Designing an antibody against flagellar FliJ

The surface this antibody covers is made of two helical stretches and the short loop between them. It offers a tryptophan, an isoleucine, a phenylalanine and a tyrosine, mixed with small polar and acidic side chains. The target is the flagellar FliJ protein from Flavobacteriaceae, possibly a single domain of it.

Target sequence: MKTYYRHQLEILQMDMKIADFSIQKATWAEINDLSTVTFYQEKIDELEIQKETYLNQLFLTLHKTEINEENCSEIKLCYQLLEKYSKSEYSALFTAHLNRTIEKHQKEYGSFLIKTQIKKAYEIENKIQTLEKNA

Starting antibody Fv: VH: QLQLQESGPGLVKPSETLTLTCTVSGGSVSSRNVAWVWIRQPPGKGLEWIGHINFLGFATYNPSLKSRVTVSVDTSKNQFSLKLNSVAATDTALYYCARLGVSLGGAAFDIWGQGTLVTVSS VL: QSALTQPASVSGSPGQSITISCTGTSSNIGNSGTLSWYQQHPGKAPELMIYKVSERPSGVSDRFSGSKSGNTASLTISGLQAEDEADYYCSSLAEGGTWVFGGGTKLTVL

Predicted complex (target, then binder):
């Protein structure tokens, strides 16, 4: 799974291109050149679709990734990234994913393995409750 | 640096078609944020905008000439051209090619060719 | 008739300041971002002197300045020199997307 930083860089690169095309669109709008304005708007729309597709694929990857002690912080940051750049409610989806992970660990490892992993999951759950308030 | 040079016939008969070419050197005719322009000046008179073509190949024309005029770009030769149909004596003028430099907040004709005289006479 | 009205001629002595006016309507000179001034010496192509009302391109003397009040633009040349003797044209993008020019002003340096 790619790191949060790599995902943020990919999204930033798309946003920088959108900003550049937006400036060029505005420049040609000043002289009433509709064809150039339309051209840059189409470029912006293509990048917005590309960005939406990227965010959706990131979510699908996160959803399939099992949370553990090593990746929990990274996965949480990636869900926060999705929420920042998407109109969707990703904080609730992270909470649901963490709850499925807790339930799976309890079924597979029993109570005597709970000491470390349940402690870590509890710490994660408390952070999720904060995210749910911000949704 | 970027230079523009007009070329074409100096004499055209009435009712025929005038074709002029502008060669762009020191830059690309495909450059973004510019358009390529034709402007004319009858002898002893003022300047008249004929039309221009943006980097996408879309042209805009002076309404008074729109029915007779075509502006086009040839990217392989780094040139743009003017075609004016059905010429009359009133089309006798110095013909300039120019660059319309487009920037945030506006535009102006920032680079000009030296001009070519076209006389319409039988 | 030119869409933008300029005086046919103006004159001044070396060292003086002169102003050339360019008057239109809100529909043909209202786009200040496209308001520009061109100098044309006899037998030469026009040269951009002022754009966006008051901006000077690189290489144009600061003796040249531009302004606009209402529908009248002004080009002012200070410290008048013999080399300033030329024709001067204003230009703007009119509503509807048509570029228009003033009729031109002949500047004579006495």
């Amino acid at each position: 799974m790619k790191t949060y930083y790599r995902h943020q860089l990919e999204i930033l690169q798309m946003d920088m291109k959108i900003a550049d095309f937006s400036i060029q669109k505005a420049t040609w709008a000043e002289i009433n050149d509709l064809s150039t304005v339309t051209f840059y708007q189409e470029k912006i729309d293509e990048l917005e679709i590309q960005k939406e597709t990227y965010l959706n694929q990131l979510f699908l990857t996160l959803h399939k990734t099992e949370i553990n002690e090593e990746n929990c912080s990274e996965i949480k940051l990636c869900y926060q990234l999705l929420e920042k750049y998407s109109k969707s409610e990703y904080s609730a989806l992270f909470t649901a994913h963490l709850n499925r992970t807790i339930e799976k660990h309890q079924k597979e490892y029993g109570s005597f393995l709970i000491k470390t992993q349940i402690k870590k999951a509890y710490e994660i759950e408390n952070k999720i409750q904060t995210l749910e308030k911000n949704a | 640096q970027l230079q523009l040079q007009e070329s074409g016939p100096g004499l055209v008969k009435p009712s025929e078609t005038l074709t002029l070419t502008c060669t762009v050197s020191g830059g690309s005719v495909s450059s973004r944020n510019v358009a390529w322009v034709w402007i004319r000046q009858p002898p002893g008179k003022g300047l008249e905008w004929i039309g221009h073509i943006n980097f996408l190949g879309f042209a805009t024309y002076n309404p008074s000439l729109k029915s007779r005029v075509t502006v086009s770009v040839d990217t392989s030769k780094n040139q743009f051209s003017l075609k004016l149909n059905s010429v009359a004596a009133t089309d006798t003028a110095l013909y300039y090619c120019a660059r319309l430099g487009v920037s945030l907040g506006g535009a102006a004709f920032d680079i000009w060719g030296q001009g070519t005289l076209v006389t319409v006479s039988s | 008739q030119s869409a933008l009205t300029q005086p046919a001629s103006v004159s001044g002595s070396p060292g003086q300041s002169i102003t050339i006016s360019c008057t239109g309507t809100s529909s043909n000179i209202g786009n200040s971002g496209t308001l520009s001034w061109y100098q044309q010496h006899p037998g030469k192509a026009p040269e951009l002197m002022i754009y966006k009302v008051s901006e000077r391109p690189s290489g144009v003397s600061d003796r040249f300045s531009g302004s606009k009040s209402g529908n009248t633009a002004s080009l002012t040349i200070s410290g008048l020199q013999a080399e300033d003797e030329a024709d001067y044209y204003c230009s703007s993008l009119a509503e509807g997307g048509t570029w228009v020019f003033g009729g031109g002003t002949k500047l004579t340096v006495l």

All structures and outcomes here are predictions, and none has been tested by experiment. HC and LC mark the antibody's heavy and light chains, each numbered sequentially.

At the start, HC N54 hydrogen bonds to target D33, S35 and T36, while HC F55, L56 and F58, its neighbors in CDR-H2, cover the helix from target S35 to Y40. In CDR-H3, HC V102 rests against target T27, W28 and I31. Each mutant is built on the best design so far and compared with it.

What do LC S32Y and LC L35V do? Neither original CDR-L1 residue keeps a steady contact with the target.

Result: Predicted affinity rises, and both changes are kept. LC Y32 brushes target N32, LC V35 makes no lasting contact, and HC L56 leaves target T36. The tyrosine's longer reach may help, but so light a contact explains little.

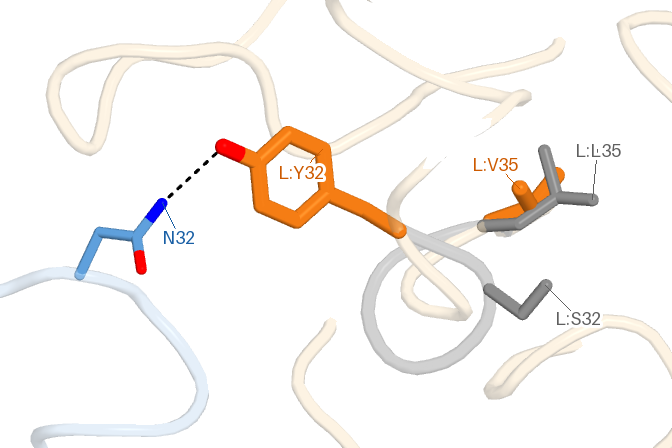
LC S32Y and LC L35V with target N32, the old binder overlaid on the new pose, with old side chains gray, new ones orange and target residues blue. Each close-up shows one of several predicted models, with close polar atoms joined by dashes; some don't hold up in repeat predictions, and the text doesn't count them.

How does the complex respond to HC A35Y and LC G97H? The alanine grazes target W28, and the glycine grazes target I31 and N32.

Result: The mutant ranks far lower and is dropped. It cannot be placed reliably on the target. Large rings may not fit where such small residues already reach the surface.

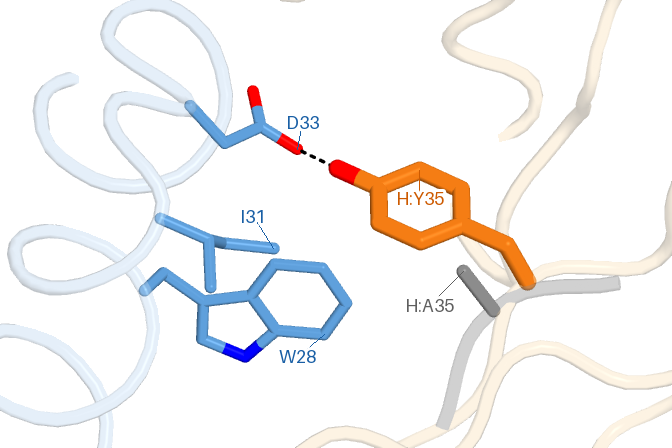
HC A35Y with target W28, I31 and D33.

What about HC R32H with HC V102Y? The CDR-H1 arginine now forms a salt bridge with target D20 and leans on Q24, while the valine sits against target T27, W28 and I31.

Result: Predicted affinity falls sharply, and neither change stays. No trustworthy pose emerges. Histidine is shorter than arginine and mostly neutral, and tyrosine may overfill the valine's space, so either could be responsible.

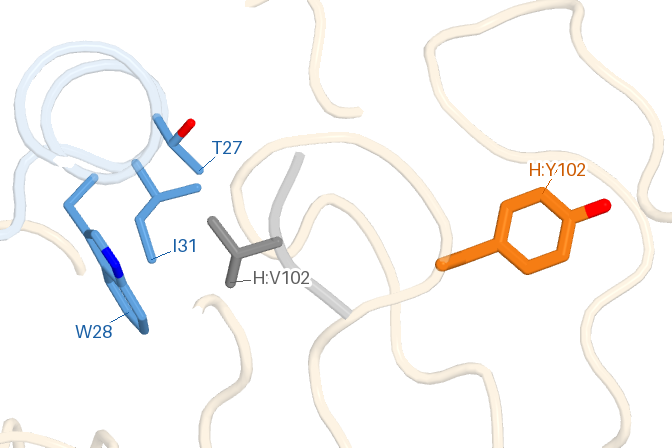
HC V102Y, overlaid on the earlier pose, with target T27, W28 and I31.

What follows from HC F58N and LC Y32W? The phenylalanine spans target S35, T36 and F39, and the tyrosine just reaches target N32.

Result: The ranking is about the same, and the mutant is not adopted. HC N58 contacts only target S35, now with a hydrogen bond, while LC W32 lies more fully against target N32. These gains may offset the lost phenylalanine contacts.

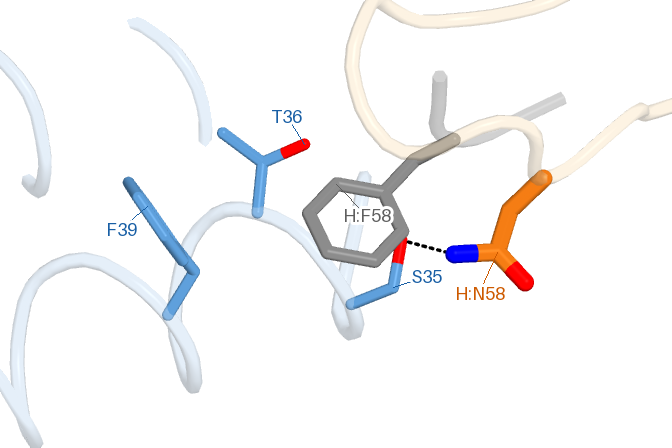
HC F58N with target S35, T36 and F39.

How do HC G101K and HC A107S fare in CDR-H3? The glycine has no regular partner, and the alanine skims target I31.

Result: The pair is predicted to stabilize the complex and is carried forward. The new side chains touch no more than the old ones, but HC R32 gains a backbone hydrogen bond with target W28, and LC Y32 settles against target N32. The effect may be indirect, through loop shape or the lysine's attraction to an acidic surface.

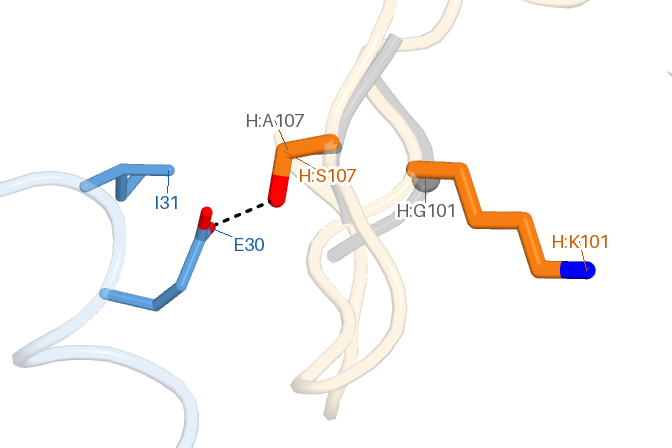
HC A107S and HC G101K with target E30 and I31.

What happens with two histidines, HC N33H and LC L93H? The asparagine hydrogen bonds to target Q24, and the CDR-L3 leucine rests on target I31.

Result: This mutant ranks lower and is set aside. HC H33 keeps the hydrogen bond, and LC H93 stays on target I31 and bonds to its backbone. However, HC R32 trades target D20 and Q24 for F39. Losing that salt bridge, or placing a polar ring against isoleucine, may outweigh the new bond.

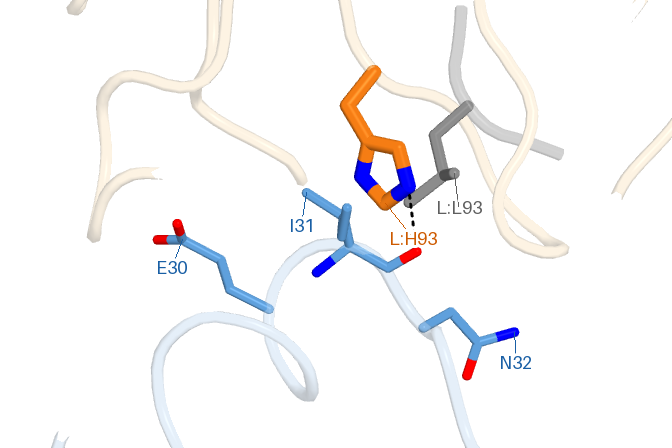
LC L93H with target E30, I31 and N32.

Where do HC F55S and HC F58P lead? HC F55 now only brushes target W28 and Y40, whereas HC F58 covers target S35, T36 and F39.

Result: They are expected to reduce affinity greatly and are discarded. The serine has no stable contact, and the proline hardly reaches target S35. Lost aromatic surface is a plausible cause, as is proline's constraint on the CDR-H2 backbone.

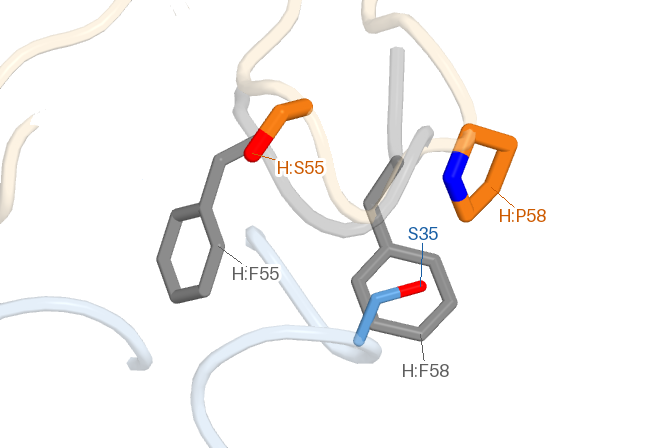
HC F58P and HC F55S with target S35, the old binder overlaid on the new pose.

What is the effect of HC N33Q and HC S107E? The asparagine bonds to target Q24, and the serine lightly touches target I31.

Result: Predicted affinity falls steeply, so both are left behind. HC Q33 meets target Q24 without the hydrogen bond. HC E107 lies against target I31 but brings its negative charge close to target E30, which probably repels it.

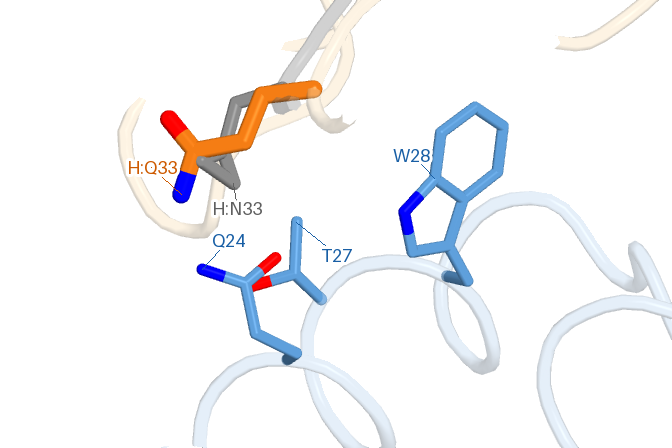
HC N33Q with target Q24, T27 and W28.

How about HC V34G with LC G97A? The valine makes glancing contact with target W28, as the glycine does with target I31 and N32.

Result: Predicted affinity holds roughly level, and the best design so far stands. HC G34 still grazes target W28, and LC A97 rests on target N32. HC N54 gains hydrogen bonds to target D33 and S35 while CDR-H1 loses its links to target D20 and Q24, perhaps an even trade.

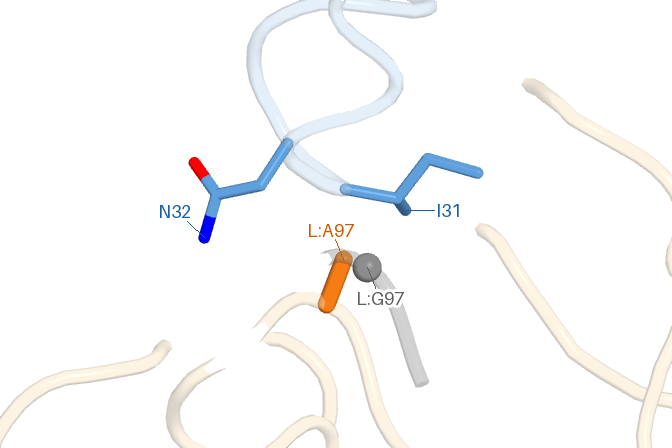
LC G97A with target I31 and N32.

What do two aromatic rings, HC V34F and HC L56Y, bring? The valine skims target W28, and the leucine lies against target F39.

Result: The mutant is predicted to destabilize the complex strongly and is not kept. Each ring keeps the old partner, but HC R32 and N33 lose their hydrogen bonds to target W28 and Q24, respectively. The added bulk may displace CDR-H1.

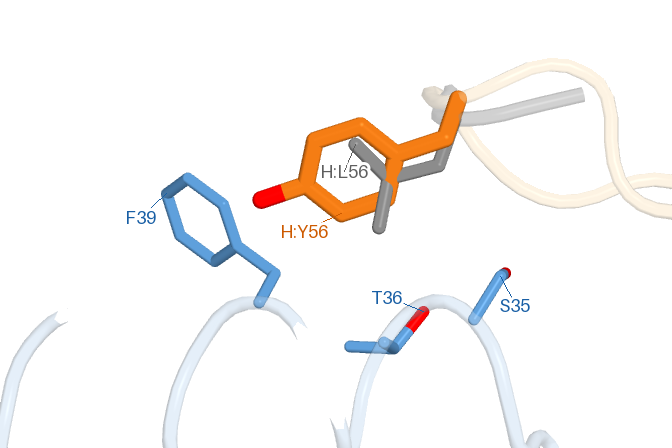
HC L56Y with target S35, T36 and F39, the old binder overlaid on the new pose.

What if the changes are HC L56Q and HC L100I? The first leucine contacts target F39, and the second, in CDR-H3, just reaches target I31.

Result: The pair ranks far lower, so both leucines remain. HC Q56 still meets target F39, HC I100 has no steady contact, and HC R32 loses its salt bridge. Polar glutamine may suit the phenyl ring poorly, or isoleucine's branching may shift CDR-H3.

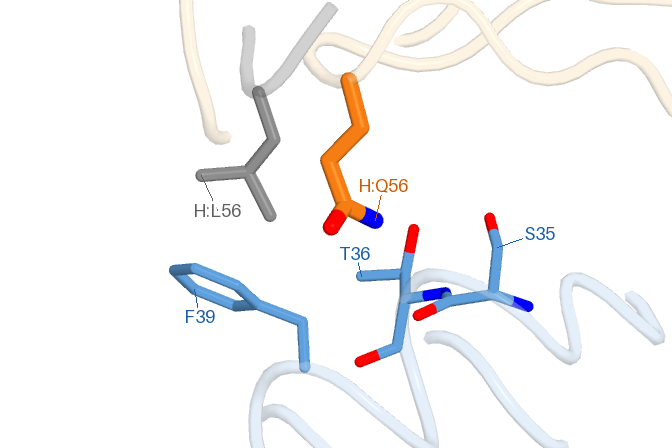
HC L56Q with target S35, T36 and F39.

How do HC N33V and LC Y32T compare? The asparagine bonds to target Q24, and the tyrosine both rests on target N32 and hydrogen bonds to it.

Result: A large fall in predicted affinity rules this mutant out. The valine only grazes target Q24, the threonine loses target N32, and the HC R32 salt bridge disappears. Losing polar links on both chains is a likely cause.

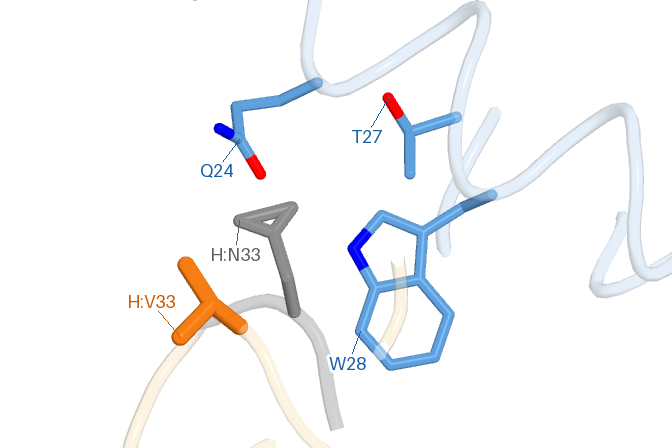
HC N33V with target Q24, T27 and W28.

What comes of HC L104Q and LC Y32H? The CDR-H3 leucine covers target A26 and T27, and the tyrosine holds target N32.

Result: The ranking hardly moves, and neither change is taken up. HC Q104 keeps both contacts and adds target E30, while LC H32 only brushes target N32. A gain at one site may balance a loss at the other.

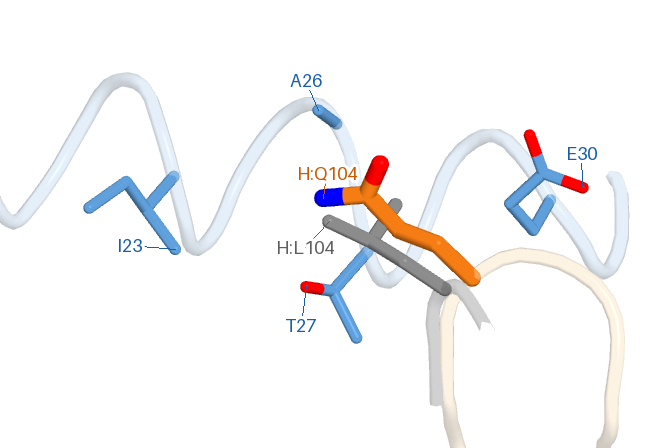
HC L104Q with target I23, A26, T27 and E30.

What about HC L56D together with LC A94S? The leucine leans on target F39, and the CDR-L3 alanine grazes target N32.

Result: These changes are expected to reduce affinity substantially and are dropped. HC D56 leaves target F39 and only skims S35, LC S94 has no regular partner, and the HC R32 salt bridge is lost. A short, charged side chain is probably a poor match for the phenyl ring.

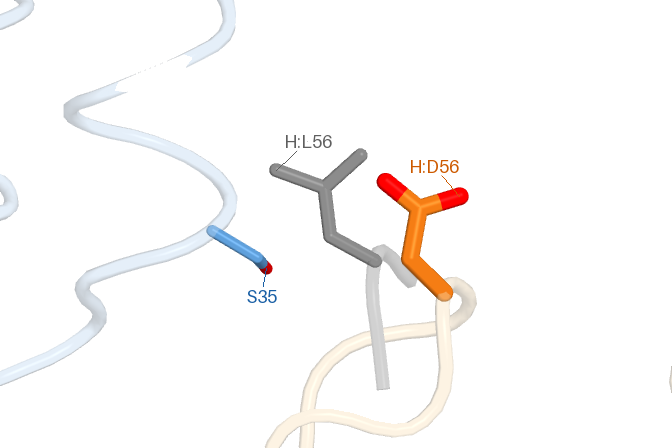
HC L56D with target S35, the old binder overlaid on the new pose.

What do HC F55E and LC E55K do? The phenylalanine lightly touches target W28 and Y40, and the CDR-L2 glutamate has no steady contact.

Result: Predicted affinity rises, and both changes are kept. HC E55 grazes the same residues, and LC K55 has no steady partner either. HC L56 gains target Y40, while HC R32 loses its backbone bond with target W28. The contacts do not clearly explain the gain, though a more positive CDR-L2 may suit this acidic surface.

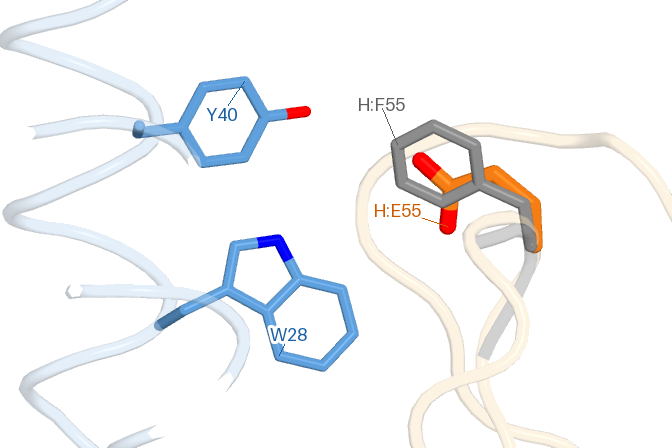
HC F55E with target W28 and Y40.

That mutant is the best design overall, carrying HC F55E, G101K and A107S with LC S32Y, L35V and E55K. It ranks far higher than the start, and its interface is predicted with moderate confidence.

Final antibody Fv: VH: QLQLQESGPGLVKPSETLTLTCTVSGGSVSSRNVAWVWIRQPPGKGLEWIGHINELGFATYNPSLKSRVTVSVDTSKNQFSLKLNSVAATDTALYYCARLKVSLGGSAFDIWGQGTLVTVSS VL: QSALTQPASVSGSPGQSITISCTGTSSNIGNYGTVSWYQQHPGKAPELMIYKVSKRPSGVSDRFSGSKSGNTASLTISGLQAEDEADYYCSSLAEGGTWVFGGGTKLTVL

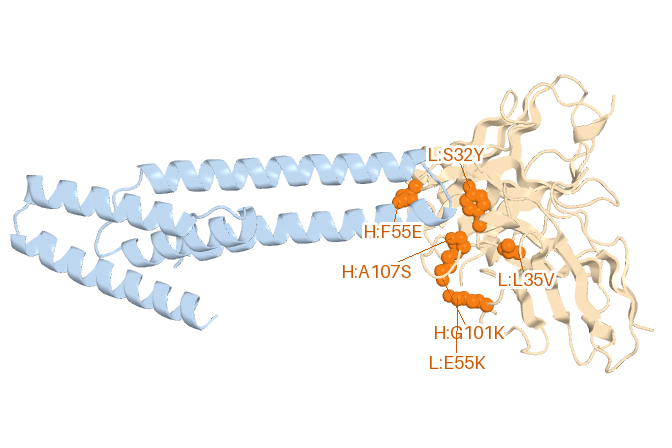
The whole final complex, with the target pale blue, the antibody pale orange and the side chains that differ from the start as orange spheres.

So what does this target want? The predictions favor a nonpolar center, with a small HC A35 against target W28, a compact HC V102 across target T27, W28 and I31, and LC L93 and W99 on target I31. Beside it, HC L56 and F58 cover target F39, and HC L104 covers target A26, T27 and E30. Polar links complete the interface: salt bridges from HC R32 to target D20 and LC K52 to target E30, and hydrogen bonds from HC N33, HC N54 and LC Y32 to target Q24, T36 and N32, respectively.

Because changes come in pairs, lessons about single positions are inferences. The predictions favor leucine at HC 56, asparagine at HC 33 and an aromatic ring at LC 32, and they accommodate lysines that make no direct contact. They disfavor mutants with bulky rings near target W28 at HC 34, 35 or 102, proline at HC 58, or a negative charge beside target E30.